A binder for this site on a bacterial DUF4391 domain-containing protein faces a mixed surface: aromatic and aliphatic side chains, which gain from being shielded from water, lie beside lysines and arginines, which need water or a polar partner. Every structure, contact and outcome described here is a computational prediction, not a measurement.

Target sequence: MIQFPPSTLVNKPVPKTAFYRHLDVNARLKARFVEDIDRILWWTKLAPSTLHVEDGKTVHEITVFHVTLKCEDVPDDVFLTIDKQMPRHILFVLQFEECYRLLLNYKEWIDESKGTFRIIRSFRTAWTNSEALQLTIEGATLDKVYEAFAGQISGFGTTNATDTKRIIELQQQLAQKQRTVEALQKKVRAEKQFNRQMRLNEEARNLKRELAMLQKEINQLTIKK

Starting minibinder, 88 residues: MSKKEEGEEFFDNFFNQDLDDETWEVIFDLIEAFKKKSAKDELIEKYKKKYKNPKVQELLNAVKKYFDVAKKKLKKLYKDIFKFIFDN

Modelled complex:
């Protein structure tokens, strides 16, 4: 089971009603929220004063919610709706019966003075039992702690905060290039002019070569054991 | 113990419980009513007839009995929840 230092414990129930009455939630998501979530607990506050680490440049507090669910198949967009409207870095510890999983919507400030975030990527673990649920607090600053959480939850096989951020950046580039290759392949199949088709096909092949280079760099940063 | 102190202790203890969803809905309705200055005996009696939940009845009786304290405590509760959600 995850063990947070006693100095970080809050253990305060948060009424579900506070979320869906104060946040912009459509009727479908409100229904899922009401029916499928049993309890929301503010479990821990991870901050310089509670963890005895340096403040981050961008991460100043991590809010850990323990969420007890009434069913296993609650869509992650229920939690995403909460997360994108709160000016907090949030870790969700989701529980259904004796099973647990972690959900972290990795986000960066758009405008820190206005409390606006951009969610870059969602990371989640599979369901596991409490004994196998592990997350370690690592890093000299809250920025590094947060990035290490993302790395551990992502399944990259590294807790090095620098490598985690680089992997996220490379995977975003990989995903964008893959979409471009797919679009080009469709254009190649539809193109009737031979010379134009050959130029499109060569462009697609060049992008596939770049994809292979990106994947190779990602593989070098991940732990394969 | 004064009536004011009794009311303050009641609401502090009441909000520190693990309350059900229906009771929380009434709490937020009351907060809105106090914000709109529409929290009156008529509204309280309407809610007492509408809800059979024992915790809701306990809350509404206390709001009627300790009206000025209830206003203060609900305003603080709302401020704390709003600060938590929006970090203001």
């Amino acid at each position: 089971m995850i063990q947070f230092p006693p100095s970080t414990l809050v253990n305060k129930p948060v009424p579900k009603t506070a979320f869906y009455r104060h946040l912009d939630v459509n009727a479908r998501l409100k229904a899922r929220f009401v029916e499928d979530i049993d309890r929301i607990l503010w479990w821990t506050k991870l901050a310089p004063s509670t963890l005895h680490v340096e403040d981050g440049k961008t991460v100043h507090e991590i809010t850990v919610f323990h969420v007890t669910l009434k069913c296993e198949d609650v869509p992650d967009d229920v939690f995403l709706t909460i997360d994108k409207q709160m000016p907090r870095h949030i870790l969700f510890v989701l529980q259904f019966e004796e099973c647990y999983r972690l959900l972290l919507n990795y986000k960066e400030w758009i405008d820190e003075s206005k409390g606006t975030f951009r969610i870059i990527r969602s990371f989640r673990t599979a369901w596991t039992n409490s004994e196998a649920l592990q997350l370690t607090i690592e890093g000299a600053t809250l920025d590094k702690v947060y990035e290490a959480f993302a790395g551990q939850i992502s399944g990259f096989g590294t807790t090095n905060a620098t490598d985690t951020k680089r992997i996220i950046e490379l995977q975003q580039q990989l995903a964008q290039k893959q979409r471009t290759v797919e679009a080009l392949q469709k254009k190649v199949r539809a193109e009737k002019q031979f010379n134009r088709q050959m130029r499109l096909n060569e462009e697609a092949r060049n992008l596939k070569r770049e994809l292979a280079m990106l994947q190779k760099e990602i593989n070098q940063l991940t732990i394969k054991k | 113990m004064s009536k004011k102190e009794e009311g303050e202790e009641f609401f502090d203890n009441f909000f520190n419980q693990d309350l059900d969803d229906e009771t929380w809905e009434v709490i937020f309705d009351l907060i809105e009513a106090f914000k709109k200055k529409s929290a009156k005996d008529e509204l309280i009696e309407k809610y007492k007839k509408k809800y059979k939940n024992p915790k809701v009845q306990e809350l509404l009786n206390a709001v009627k009995k300790y009206f000025d304290v209830a206003k203060k405590k609900l305003k603080k509760l709302y401020k704390d929840i709003f600060k938590f959600i929006f970090d203001n």

The binder meets the target mainly through helices 2 and 5. Each design is made from, and compared with, the baseline, meaning the best design so far.

## Design 1: F86L

Binder Phe86, in helix 5, rests against the target's His22 and Leu23. With F86L, computed binding is about unchanged, and the baseline stays. The leucine only grazes these residues, while the binder's Ile85 picks up target Phe19 and Leu23, perhaps making up for the missing ring.

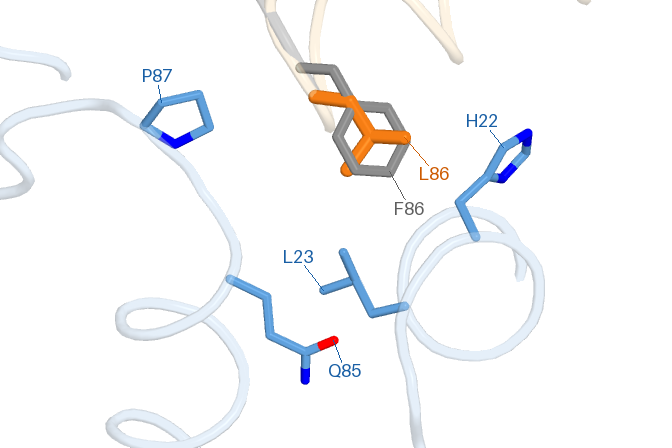
F86L with target His22, Leu23, Gln85 and Pro87, showing the old side chain in gray, the new in orange and the target in blue. Throughout, dashed lines are the polar contacts of just the one model drawn; the text follows the consensus of the predictions, so the two can differ.

## Design 2: I85E

I85E puts an acid in helix 5, where the binder's isoleucine touches target Ala18 and His22. The design scores below the baseline and is dropped. The binder sits differently and its glutamate finds no lasting partner, probably because burying a charge on this largely apolar patch is costly.

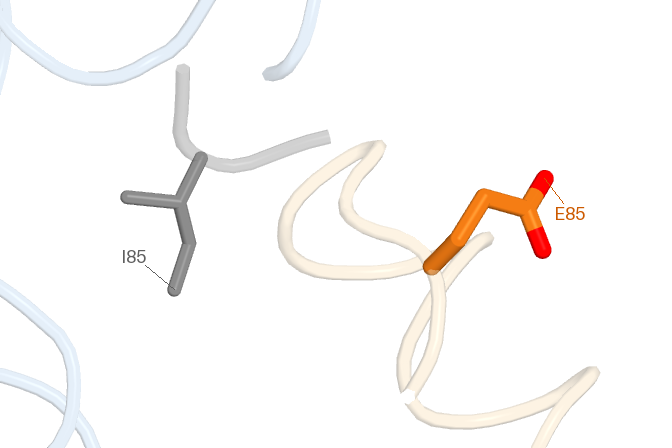
I85E, with the old binder laid onto the new pose and no target residue close enough to draw.

## Design 3: D29L

In helix 2, binder Asp29 forms a salt bridge with target Arg21. The substitution D29L is expected to hurt, so aspartate stays. Leucine hardly reaches the arginine and cannot pair with its charge, which likely accounts for the loss.

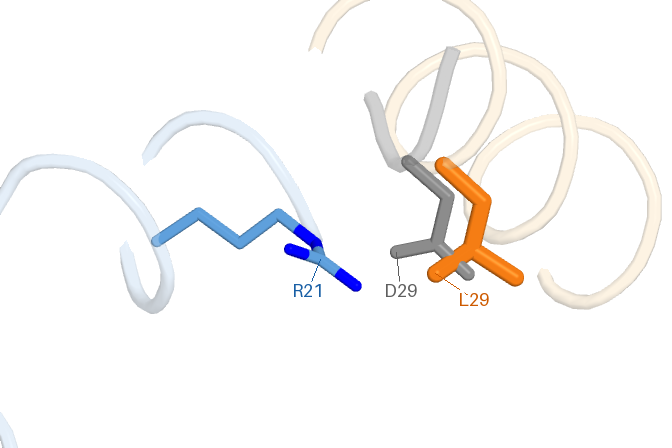
D29L beside target Arg21.

## Design 4: Y78W

Y78W enlarges a helix 5 ring that lies against target His22. The design scores level with the baseline and is not adopted. Tryptophan keeps the same partner, suggesting that the larger ring finds little more to cover.

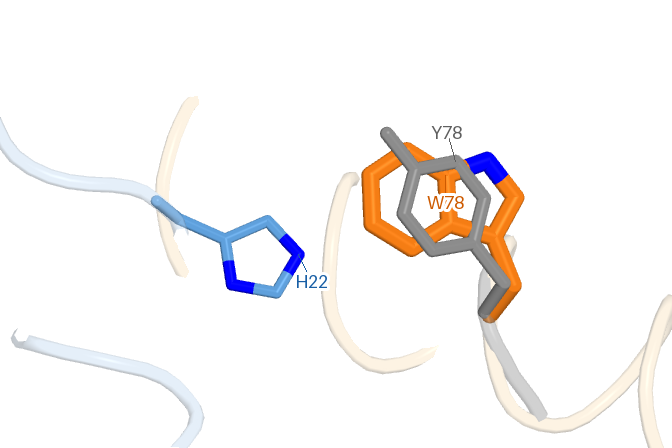
Y78W beside target His22.

## Design 5: Y78M and F84M

Methionine replaces two helix 5 residues: Tyr78, which touches target His22, and Phe84, which contacts target Val14, Trp42 and Phe65 and makes a backbone hydrogen bond to target Arg88. Computed binding holds roughly steady, and neither substitution is kept. The methionines preserve these contacts except the one with Phe65, so neither ring appears essential.

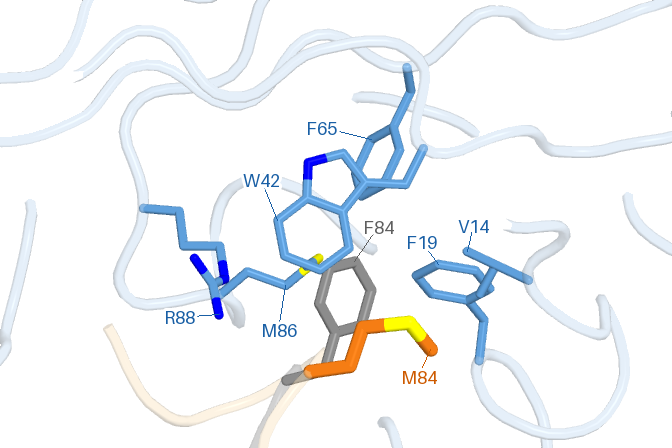
F84M among target Val14, Phe19, Trp42, Phe65, Met86 and Arg88.

## Design 6: F28Q and D29Y

This pair alters helix 2, where Phe28 lies across target Thr17, Ala18, Arg21 and His22, and Asp29 pairs with that arginine. The design is far inferior by the score and is discarded. The model cannot place the binder with confidence. Losing a broad apolar contact and a salt bridge together is a plausible cause, but their shares cannot be separated.

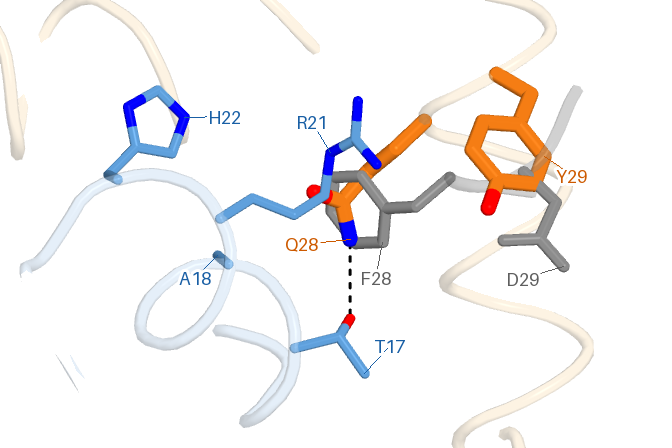
F28Q and D29Y with target Thr17, Ala18, Arg21 and His22.

## Design 7: I85L and D87V

Binder Ile85 touches target Ala18 and His22, while Asp87, in the loop after helix 5, lies against target Arg88 and forms a salt bridge with it. With I85L and D87V, computed binding goes up, and this design becomes the baseline.

Leu85 contacts target Phe19 and His22, and Val87 has a backbone hydrogen bond to Arg88 in place of the salt bridge. The binder's Asp18 and Asp21 also settle against target Pro13 and Lys16, respectively. Leucine may fit the patch and the helix better than a beta-branched isoleucine, though neither substitution can be credited alone.

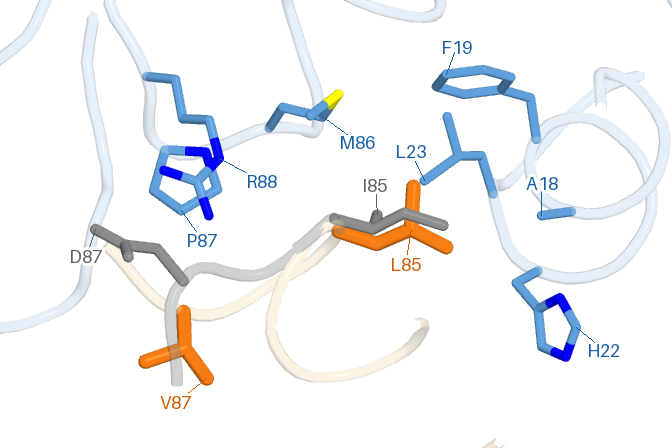
I85L and D87V with target Ala18, Phe19, His22, Leu23, Met86, Pro87 and Arg88.

## Design 8: E32R and L85F

E32R reverses a helix 2 charge that pairs with target Arg21, and L85F enlarges the side chain on target Phe19 and His22. By the model, this design is less likely to bind, and it is set aside. Binder Phe85 reaches further, adding target Ala18, Leu23 and Met86, but binder Arg32 now sits near the positive Arg21. Repulsion may outweigh the extra packing, or the ring itself may fit poorly.

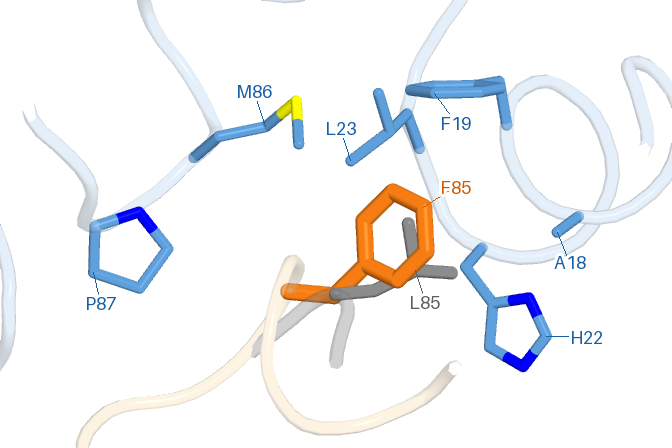
L85F among target Ala18, Phe19, His22, Leu23, Met86 and Pro87.

## Design 9: D21V

Binder Asp21, in helix 2, leans on target Lys16 and pairs with its charge. Computed binding goes down with D21V, which is not kept. The binder shifts, and valine only brushes target Lys16, Thr17 and Tyr20. This edge of the site seems to prefer a polar partner.

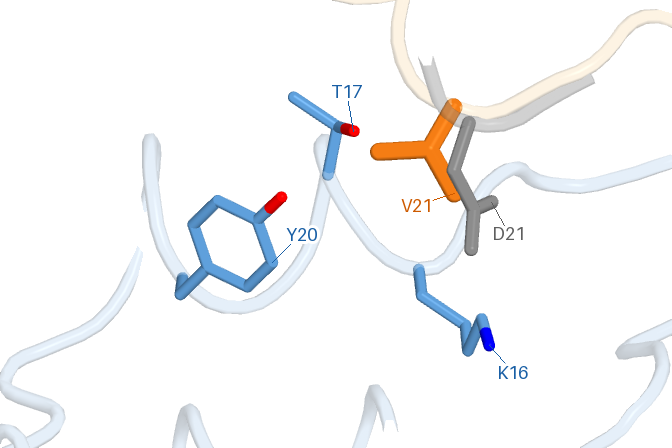
D21V near target Lys16, Thr17 and Tyr20.

## Design 10: K83M

K83M removes the charge from a helix 5 lysine that makes only glancing contact with target Arg88. The result scores below the baseline, which stands. Methionine has no stable target contact, and the binder shifts, losing the salt bridge from its Asp18 to target Arg39. The lysine's own contacts do not explain why it matters.

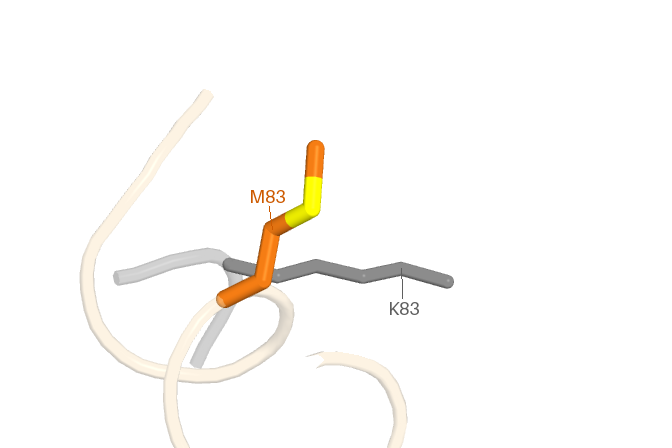
K83M, with no target residue near enough to draw.

## Design 11: L85K

L85K places a positive charge where binder Leu85 meets target Phe19 and His22. It is expected to hurt greatly, and leucine is retained. The lysine leaves those partners and merely skims target Met86 and Arg88. As with glutamate earlier, a charged side chain seems ill suited to this apolar surface.

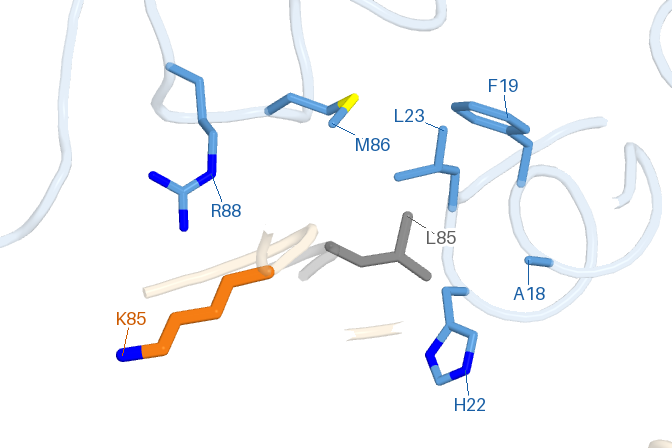
L85K with target Ala18, Phe19, His22, Leu23, Met86 and Arg88.

## Design 12: D21K and L85F

Here lysine replaces binder Asp21, the partner of target Lys16, and phenylalanine replaces binder Leu85, which touches target Phe19 and His22. Computed binding drops sharply, and both are rejected. Phe85 keeps those two contacts and adds target Met86, whereas Lys21 only grazes target Thr17. Reversing a charge near Lys16 is a likely cost, but L85F is never tested alone and may contribute.

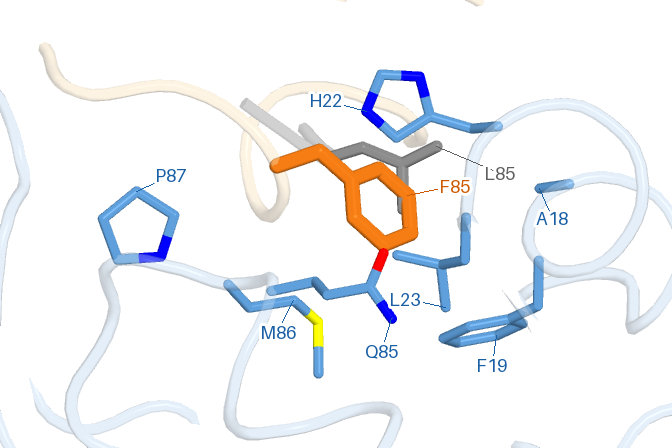
L85F with target Ala18, Phe19, His22, Leu23, Gln85, Met86 and Pro87.

## Design 13: K83F

An aromatic ring takes the place of binder Lys83, which scarcely meets target Arg88. K83F is inferior by the score, so lysine stays. The ring finds no steady partner, and in the shifted pose binder Asp21 loses its salt bridge to target Lys16. Both apolar replacements at position 83 thus fare poorly, for reasons the contacts leave unclear.

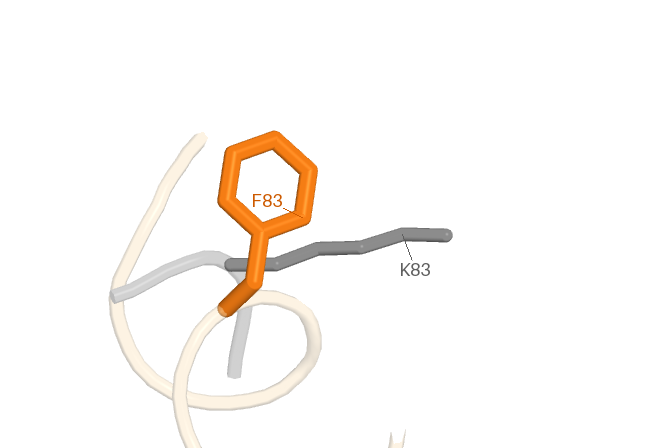
K83F, with no target residue within drawing range.

## Design 14: D29E and V87I

Both substitutions add one carbon: to binder Asp29, paired with target Arg21, and to binder Val87, which has a backbone hydrogen bond to target Arg88. By the model, the design is about as likely to bind as the baseline, which remains. Glu29 keeps the salt bridge, suggesting that charge matters more than length there. The pose shifts, and Ile87 loses the hydrogen bond, lightly touching target Pro87.

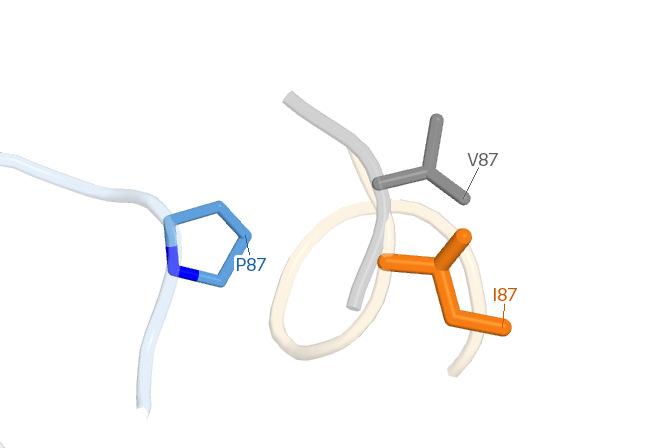
V87I beside target Pro87.

## Design 15: F84P

Near the end of helix 5, binder Phe84 contacts target Val14, Trp42, Phe65 and Met86, with a backbone hydrogen bond to target Arg88. F84P scores above the baseline and is carried forward.

Proline keeps only Trp42 and the hydrogen bond, but the binder shifts and its neighbours take over. Leu85 now covers target Val14, Trp42 and Phe65, and Phe86 lies among target Ala18, Phe19, His22, Leu23 and Met86. Binder Ile81 and Phe82 gain target Lys12 and Pro15, respectively. Proline restricts the backbone and may favor this arrangement, although those last two contacts also appear in the lower-scoring Lys83 variants and cannot explain the gain alone.

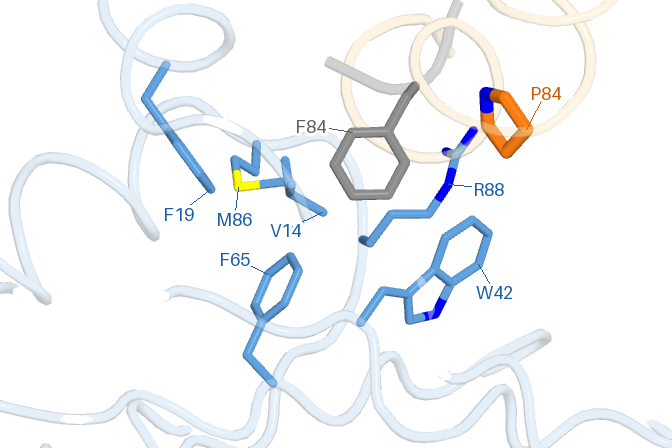
F84P among target Val14, Phe19, Trp42, Phe65, Met86 and Arg88.

## Design 16: K37G

Binder Lys37 lies in a loop and has no lasting contact with the target. K37G is expected to make little difference and is not adopted. Glycine has no steady partner either, as fits a position outside the interface.

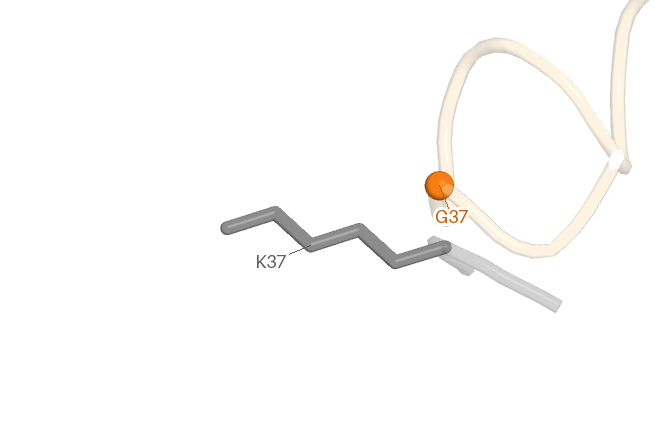
K37G, with no target residue close enough to show.

## Design 17: F28N

F28N puts a small amide where the helix 2 ring spans target Thr17, Ala18, Arg21 and His22. Computed binding goes down, and phenylalanine stays. Asparagine holds only Arg21, so the ring's value probably lies in covering several residues of the target helix at once.

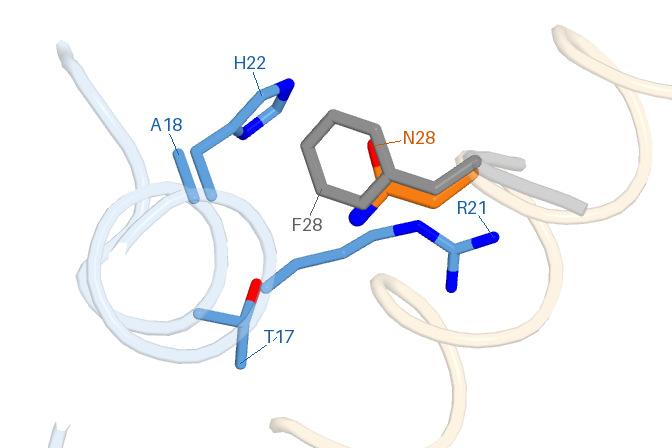
F28N with target Thr17, Ala18, Arg21 and His22.

## Design 18: E25Y and F86Y

Tyrosine replaces binder Glu25, which touches target Thr17 and pairs with target Arg21, and binder Phe86, seated among target Ala18, Phe19, His22, Leu23 and Met86. The design scores far below the baseline and is dropped. No reliable placement of the binder emerges. The lost salt bridge, a hydroxyl forced into apolar surroundings, or both could be responsible.

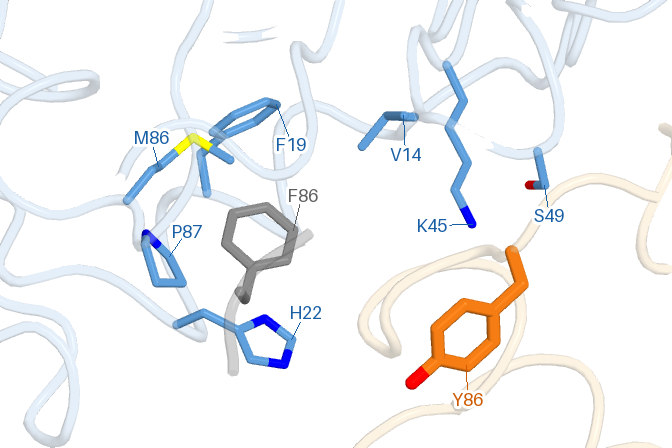
F86Y laid onto the earlier design's pose, with target Val14, Phe19, His22, Lys45, Ser49, Met86 and Pro87.

## What this target wants from a binder

The best is design 15, which carries F84P, I85L and D87V. It scores far above the start, and its interface is confidently predicted.

Final sequence: MSKKEEGEEFFDNFFNQDLDDETWEVIFDLIEAFKKKSAKDELIEKYKKKYKNPKVQELLNAVKKYFDVAKKKLKKLYKDIFKPLFVN

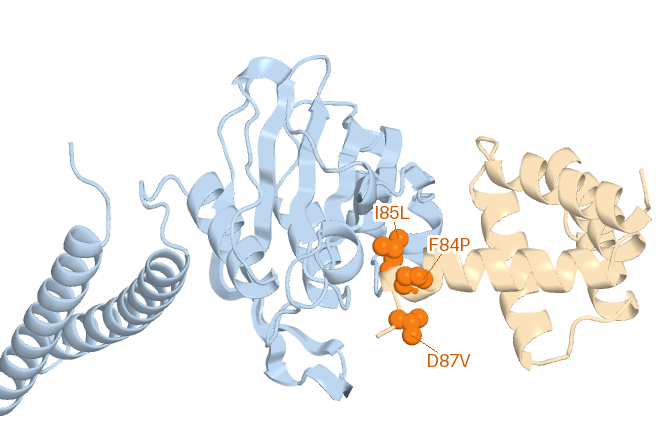
The final complex, with the target pale blue, the binder pale orange and side chains that differ from the start as orange spheres.

On binder helix 2, the predictions favor a broad apolar side chain flanked by acids. Phe28 covers the target helix, Glu25 and Asp29 pair with target Arg21, and Asp21 supplies a polar contact, with target Lys16 at first and target Thr17 in the final pose. Binder Trp24 rests on target Pro15 and Thr17, though it is never varied.

On helix 5, they favor proline at 84 followed by apolar side chains: Leu85 against target Val14, Trp42 and Phe65, and Phe86 against the patch around target Phe19 and Leu23. Binder Pro84 and Val87 hold target Arg88 through backbone hydrogen bonds, so a salt bridge there appears unnecessary. Binder positions 37 and 78 tolerate the changes tried.

The predictions disfavor either charge at binder position 85, apolar replacements for Asp21, Asp29 or Lys83, and a small polar residue at 28. Positive charges at 21 or 32, phenylalanine at 85 and tyrosine at 25, 29 or 86 also look risky, although that evidence comes only from paired substitutions.